Engineer: The target is TadA, a tRNA adenosine deaminase from Burkholderiaceae: MNIEKASTASTLSGTDLSLLRAAIDLAEESKKSGRHPFAAIVANERGEIIATAGNNSMPPEGDPTQHAELAAAAKAAKLLSPDELAKCTLYTSAEPCCMCSGAIYWCNIGRVVYALSEHRLLTLTGDHPENPTFSLPCREIFLRGQRHIEVVGPLLEEEAEQSHIGFWGEGA

The starting binder is a nanobody: EVQLVESGGGLVQTGDSLRLSCAASGSTSDIKMMAWFRQAPGKQRELVARVYGEGDLMYADFAKVRFTISRDTAKQTVYLQMSSLRPEDTAVYYCAVDTLRDLYWGQGTQVTVSS

Modelled complex:
């Protein structure tokens, strides 16, 4: 199975896969630092990284809104104009939830590439109280907006799920 | 948490060189990117140059020929070597550091280039 056959996007590049793997690697870093295993990267159209972020959703150091995608988008918005952001891609280790999708939209980011689908993430997290998944696809959210946002994913799900195995207590 | 201390700014003449330094301290093991931005009076802050990791460099178009960014990972310090300075380079220069946790800024160092 190749990407063109399984995906709604036909524009996936080798740079996209490299940056998505970098986000997956950063998610493992987030886990090793004692955070939830999520990370995101914003890169420009030349594939140059503008911002990175991991998860910081747990008190007292963080709060529930500090998801990796929201943080990466917010950082990029402090550094680039909306016209520049429209040409950026956000790469994320997991499908953005509805909150992060809203942040991506408001930051004017034009493209999202995600690894682990929210559906597959749910099979790993179950009913864990620190990650009560919303089960609302980011594509449905972006279709309600006033501009087009290209979405590519899921991709590399087997690689992306590795940081989650054993982290959530396996249905604890 | 990361603290940043910039140094090396000052008043110079057109054509002079300056070297800016920015030393990072605190929780520095997670630094992904170190960068220089500048802000002239009445203008938006703009990227000058950044280094991702240890050697992945990016320059703004105005900086490509005259400025050189480098990072000393052992000292967690980023430098900006500025050559052939012009009055339009007059600005406050800010060090920035991106980690997985947050984006940190220095307090800025003034560079003034007189004609």

Where does it sit?

Analyst: Numbering each chain sequentially, without an antibody scheme, it covers the target strand from Ile50 to Gly54, loop residues including Arg35, Glu48 and Ile49, and helical residues including Leu26, Glu29, Lys75 and Leu79. All three CDRs make contact, as do framework residues Phe37 and Trp105. Every structure and binding effect here is computed rather than measured.

Engineer: What does the first round, D98Q in CDR3, do?

Analyst: It is strongly disfavored by the calculation. Asp98 hydrogen-bonds to the backbone and side chain of target Thr52, and packs against target Lys75, forming a salt bridge. The glutamine variant has no reliable pose, so what replaces those contacts is unknown. The start remains the running best.

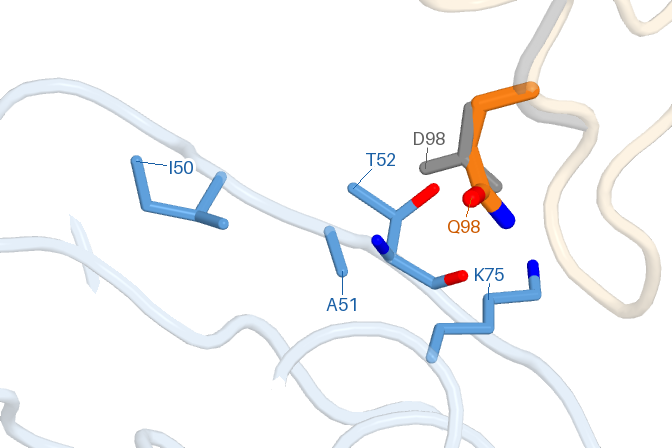
D98Q laid onto the earlier pose, with the old side chain gray, the new one orange, and target Ile50, Ala51, Thr52 and Lys75 blue. Throughout, dashed lines are the polar contacts of just the one model drawn; the text goes by what most predictions agree on, which may be fewer bonds.

Engineer: And R50H, in CDR2?

Analyst: It underperforms in silico. Arg50 hydrogen-bonds to the backbone of target Ile49. Histidine is shorter and mostly neutral, which may suit this spot less, though the variant's placement is uncertain.

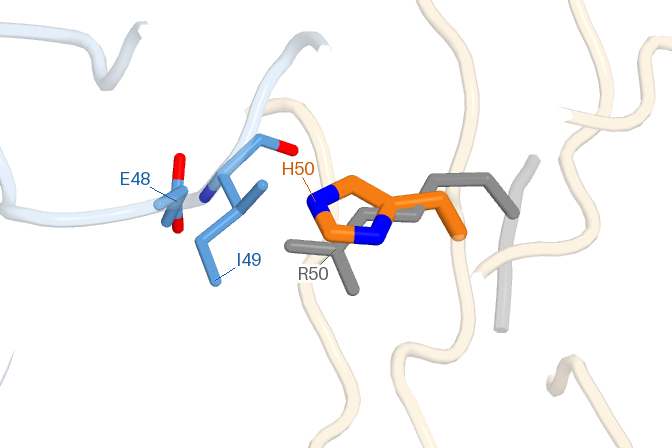
R50H beside target Glu48 and Ile49.

Engineer: What about R101P in CDR3?

Analyst: That gives a poorer predicted binder. Arg101 lies against target Arg35 despite their like charges. Proline removes the repulsion but restricts the backbone, perhaps distorting the loop; no dependable pose is available to confirm this.

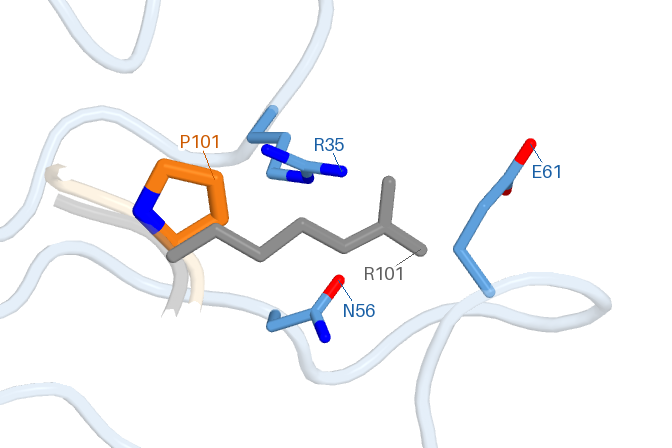
R101P with target Arg35, Asn56 and Glu61.

Engineer: How does L57P fare in CDR2?

Analyst: The calculation disfavors it. Leu57 has no consistent target contact and the variant cannot be placed reliably, so contacts don't explain the result. Proline might disturb the shape of CDR2.

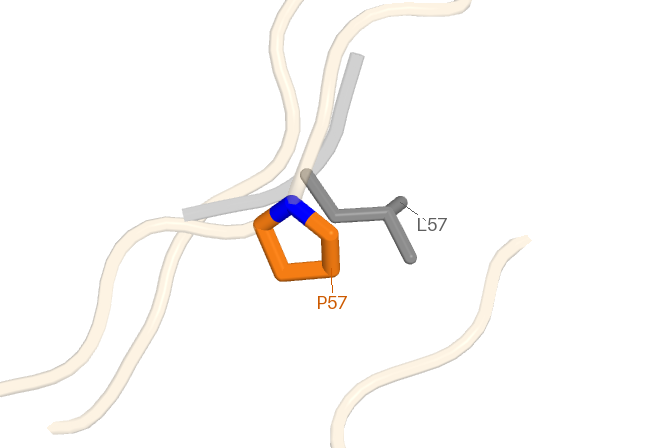
L57P, with no target residue near enough to draw.

Engineer: And M33D in CDR1?

Analyst: It underperforms badly in silico. Met33 rests on target Ile50, a hydrophobic pairing. The aspartate variant finds no convincing pose, plausibly because burying a charge against isoleucine is costly.

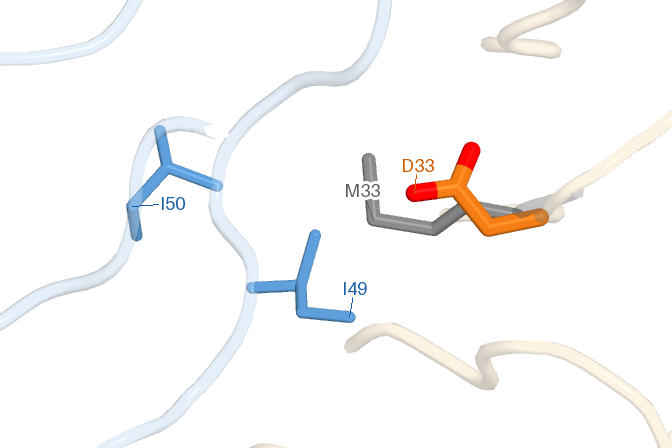
M33D near target Ile49 and Ile50.

Engineer: What happens with R101Q?

Analyst: It is a better predicted binder and becomes the running best. Gln101 keeps the packing on target Arg35 and replaces the like-charge pairing with a hydrogen bond. Since proline also removes the charge, the gain probably needs a flexible, polar residue as well as neutrality.

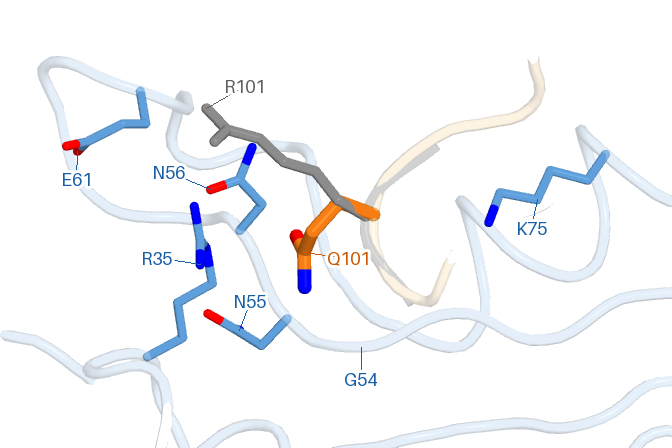
R101Q among target Arg35, Gly54, Asn55 and Asn56.

Engineer: With Gln101 carried forward, what does R50H do?

Analyst: It is heavily disfavored by the calculation. His50 retains the hydrogen bond to the backbone of target Ile49, but binder Asp30 comes near the like-charged target Glu29, and binder Gln101 loses its packing on target Arg35. Arginine may therefore help position the wider interface.

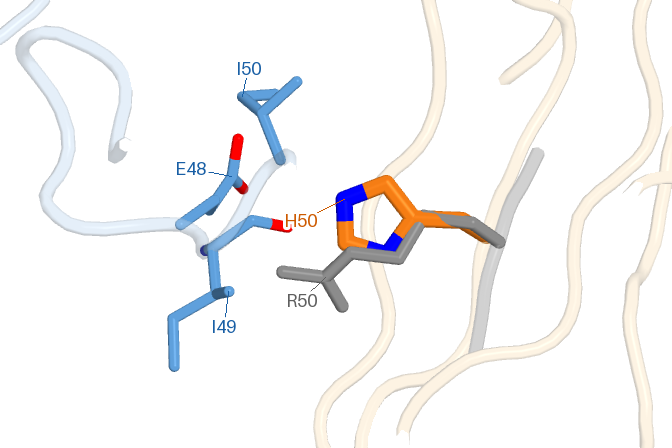
R50H with target Glu48, Ile49 and Ile50.

Engineer: How about L100Y in CDR3?

Analyst: It makes a far poorer predicted binder. Leu100 nestles among target Leu26, Glu29, Ala53 and Gly54, with a backbone-to-backbone hydrogen bond to Gly54. Tyrosine may be too large for that space, although its pose is unresolved.

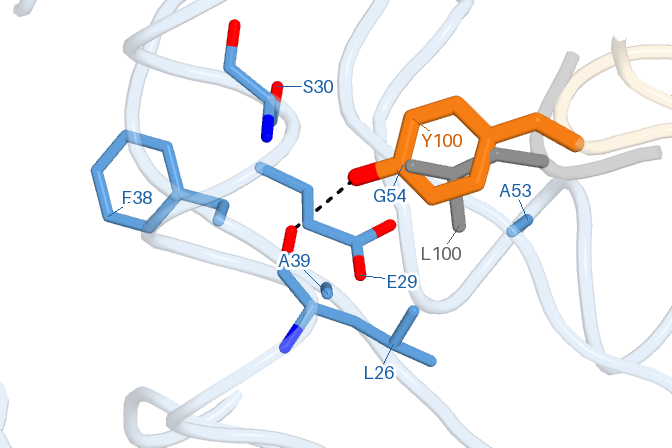
L100Y among target Leu26, Glu29, Ala53 and Gly54.

Engineer: And the mutation L57K?

Analyst: It underperforms in silico. In the running best, Leu57 only grazes target Glu48, and lysine forms no lasting contact, even with that acid. With proline also disfavored, leucine may matter mainly to the nanobody's own structure.

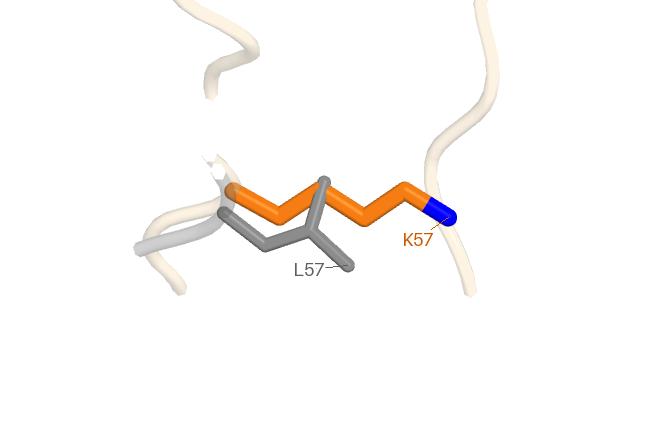
L57K, with no target residue within drawing range.

Engineer: What does L103I do in CDR3?

Analyst: The calculation disfavors it. Leucine and isoleucine both lie against target Lys75 and Leu79, so the contacts leave the difference unexplained.

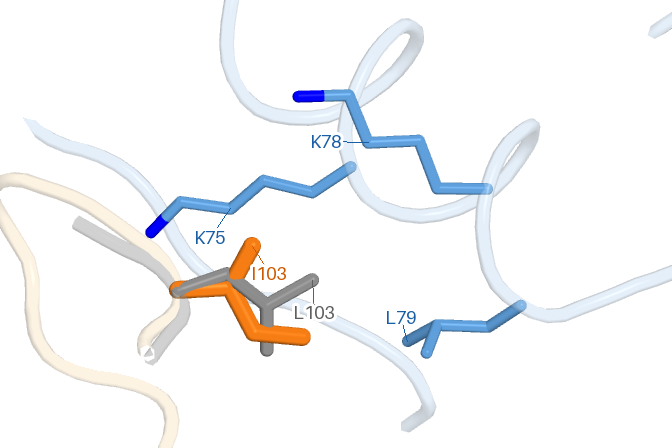
L103I beside target Lys75, Lys78 and Leu79.

Engineer: And Y52L in CDR2?

Analyst: It is a much poorer predicted binder. Tyr52 leans on target Ile49, while the leucine variant has no trustworthy pose. Hydrophobicity alone seems insufficient; the broad, flat ring may be what fits.

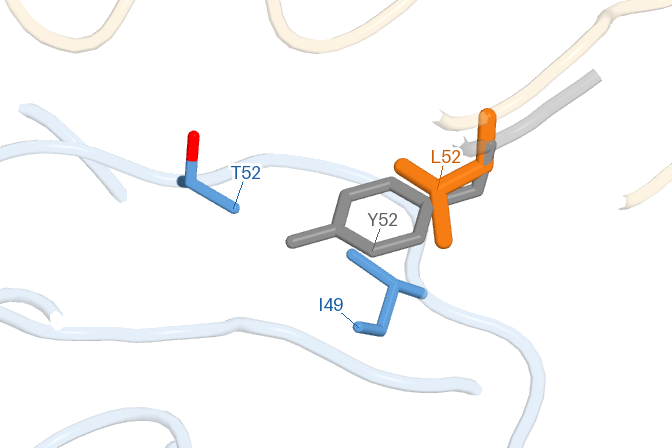
Y52L near target Ile49 and Thr52.

Engineer: What comes of T99P in CDR3?

Analyst: It underperforms by a wide margin in silico. Thr99 hydrogen-bonds to target Lys75 through its backbone. Proline lacks an amide hydrogen and limits backbone angles, so it may upset that geometry, but the variant cannot be confidently placed.

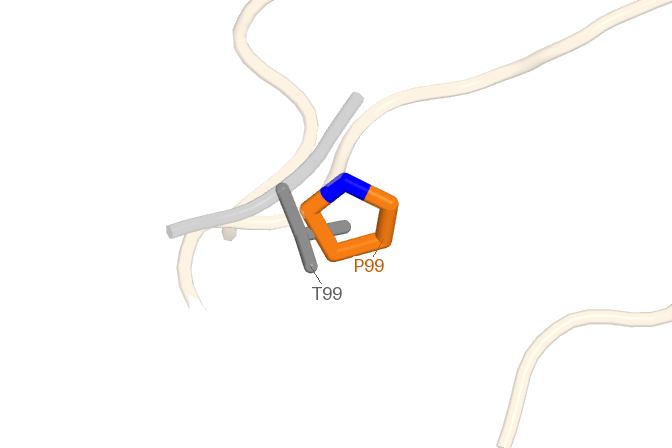
T99P, with no target residue close enough to show.

Engineer: How does L100I compare?

Analyst: It is strongly disfavored by the calculation. Ile100 keeps the packing on target Leu26, Ala53 and Gly54 and the backbone bond to Gly54, but loses contact with target Glu29. Taken with tyrosine, this suggests a space sensitive to both size and branching.

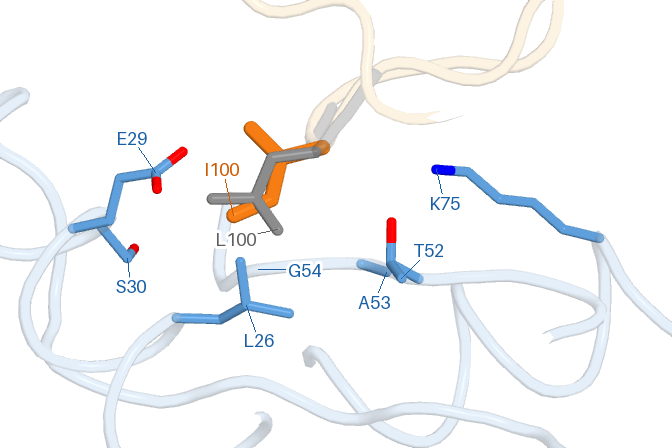
L100I among target Leu26, Glu29, Ala53 and Gly54.

Engineer: What about Y52E?

Analyst: The result is a far poorer predicted binder. The ring that covers target Ile49 is gone, and no clear pose emerges. A charge beside isoleucine is probably unwelcome, but the missing aromatic surface is what glutamate and leucine share.

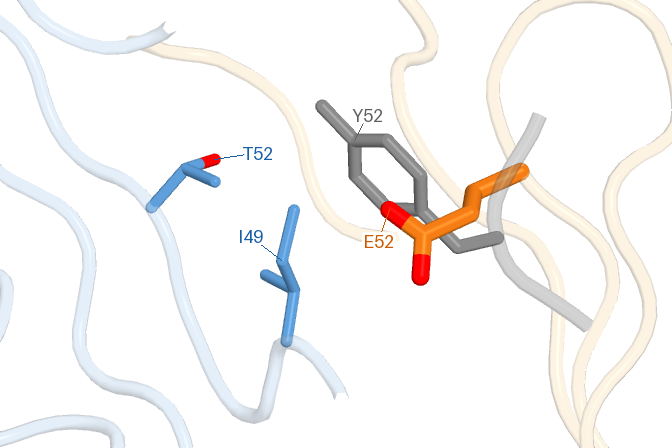
Y52E near target Ile49 and Thr52.

Engineer: And L103F?

Analyst: The calculation disfavors it sharply. Leu103 fits against target Lys75 and Leu79, whereas the phenylalanine variant has no settled placement. With isoleucine also falling short, this helical surface appears to prefer leucine's shape.

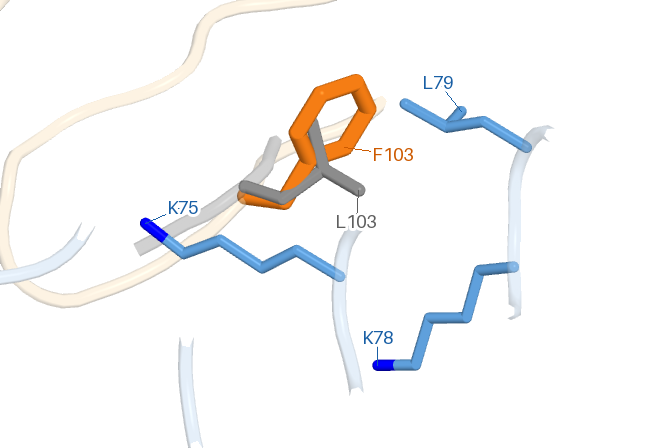
L103F beside target Lys75, Lys78 and Leu79.

Engineer: What does K32S do in CDR1?

Analyst: It greatly underperforms in silico. Lys32 forms a salt bridge with target Glu29, which short, neutral serine cannot reproduce. That loss is a likely cause, though the new pose is uncertain.

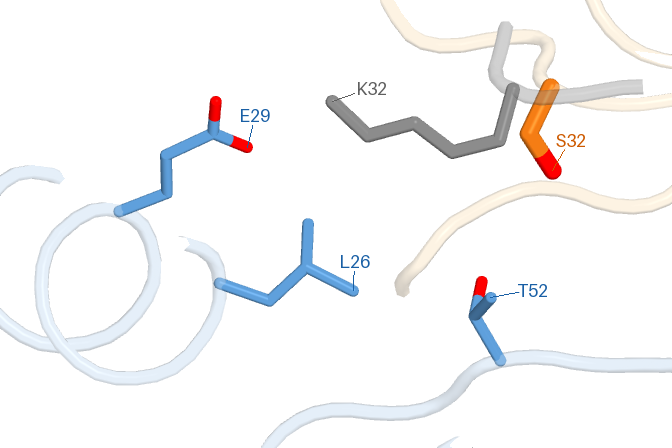
K32S with target Leu26, Glu29 and Thr52.

Engineer: And D98Q, on the design carrying Gln101?

Analyst: It outperforms the running best in silico and is kept. Asp98's salt bridge with target Lys75 becomes a hydrogen bond from Gln98. The bond to target Thr52's side chain goes, the one to its backbone stays, and another reaches the backbone of target Ile50. Elsewhere, binder Met33 gains packing on target Ile49, and binder Tyr52 and Leu100 on target Thr52, while Leu100 loses its backbone bond to target Gly54.

Glutamine's longer side chain can both donate and accept hydrogen bonds, which may seat the binder better along the strand. Yet the same mutation is strongly disfavored alongside Arg101, so its predicted benefit depends on position 101, for reasons the contacts don't establish.

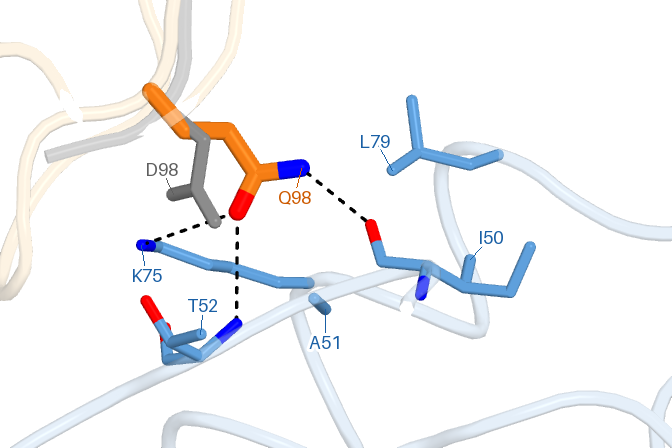
D98Q with target Ile50, Ala51, Thr52, Lys75 and Leu79.

Engineer: Which design is best overall?

Analyst: The one carrying R101Q and D98Q, a far better predicted binder than the start, with a confidently modelled interface. Its sequence is: EVQLVESGGGLVQTGDSLRLSCAASGSTSDIKMMAWFRQAPGKQRELVARVYGEGDLMYADFAKVRFTISRDTAKQTVYLQMSSLRPEDTAVYYCAVQTLQDLYWGQGTQVTVSS

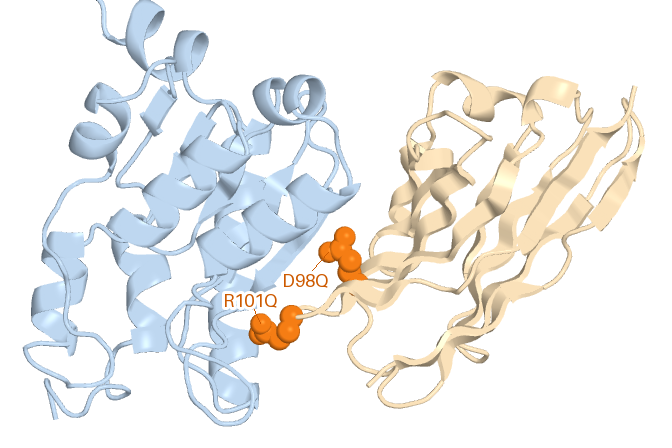
The whole final complex, target pale blue and binder pale orange, with the side chains from D98Q and R101Q as orange spheres.

Engineer: So what does this target want from a binder?

Analyst: The predictions favor closely fitted hydrophobic contacts: binder Met33 and aromatic Tyr52 over the target's Ile49 and Ile50 patch, Leu100 between target Leu26 and the strand, and Leu103 against target Leu79. Binder Phe37, Met58 and Trp105 add packing but are untested.

Among polar contacts, they favor Lys32 opposite target Glu29, Arg50 at the backbone of target Ile49, and neutral Gln101 beside target Arg35. Gln98 is preferred for linking the target strand to Lys75 when Gln101 is present; with Arg101, aspartate is preferred.

They argue against proline at binder positions 57, 99 and 101, lysine at 57, acids against the target's isoleucines, and a positive charge facing target Arg35. Even leucine-to-isoleucine swaps at 100 and 103 weaken predicted binding, so shape appears to matter alongside hydrophobicity.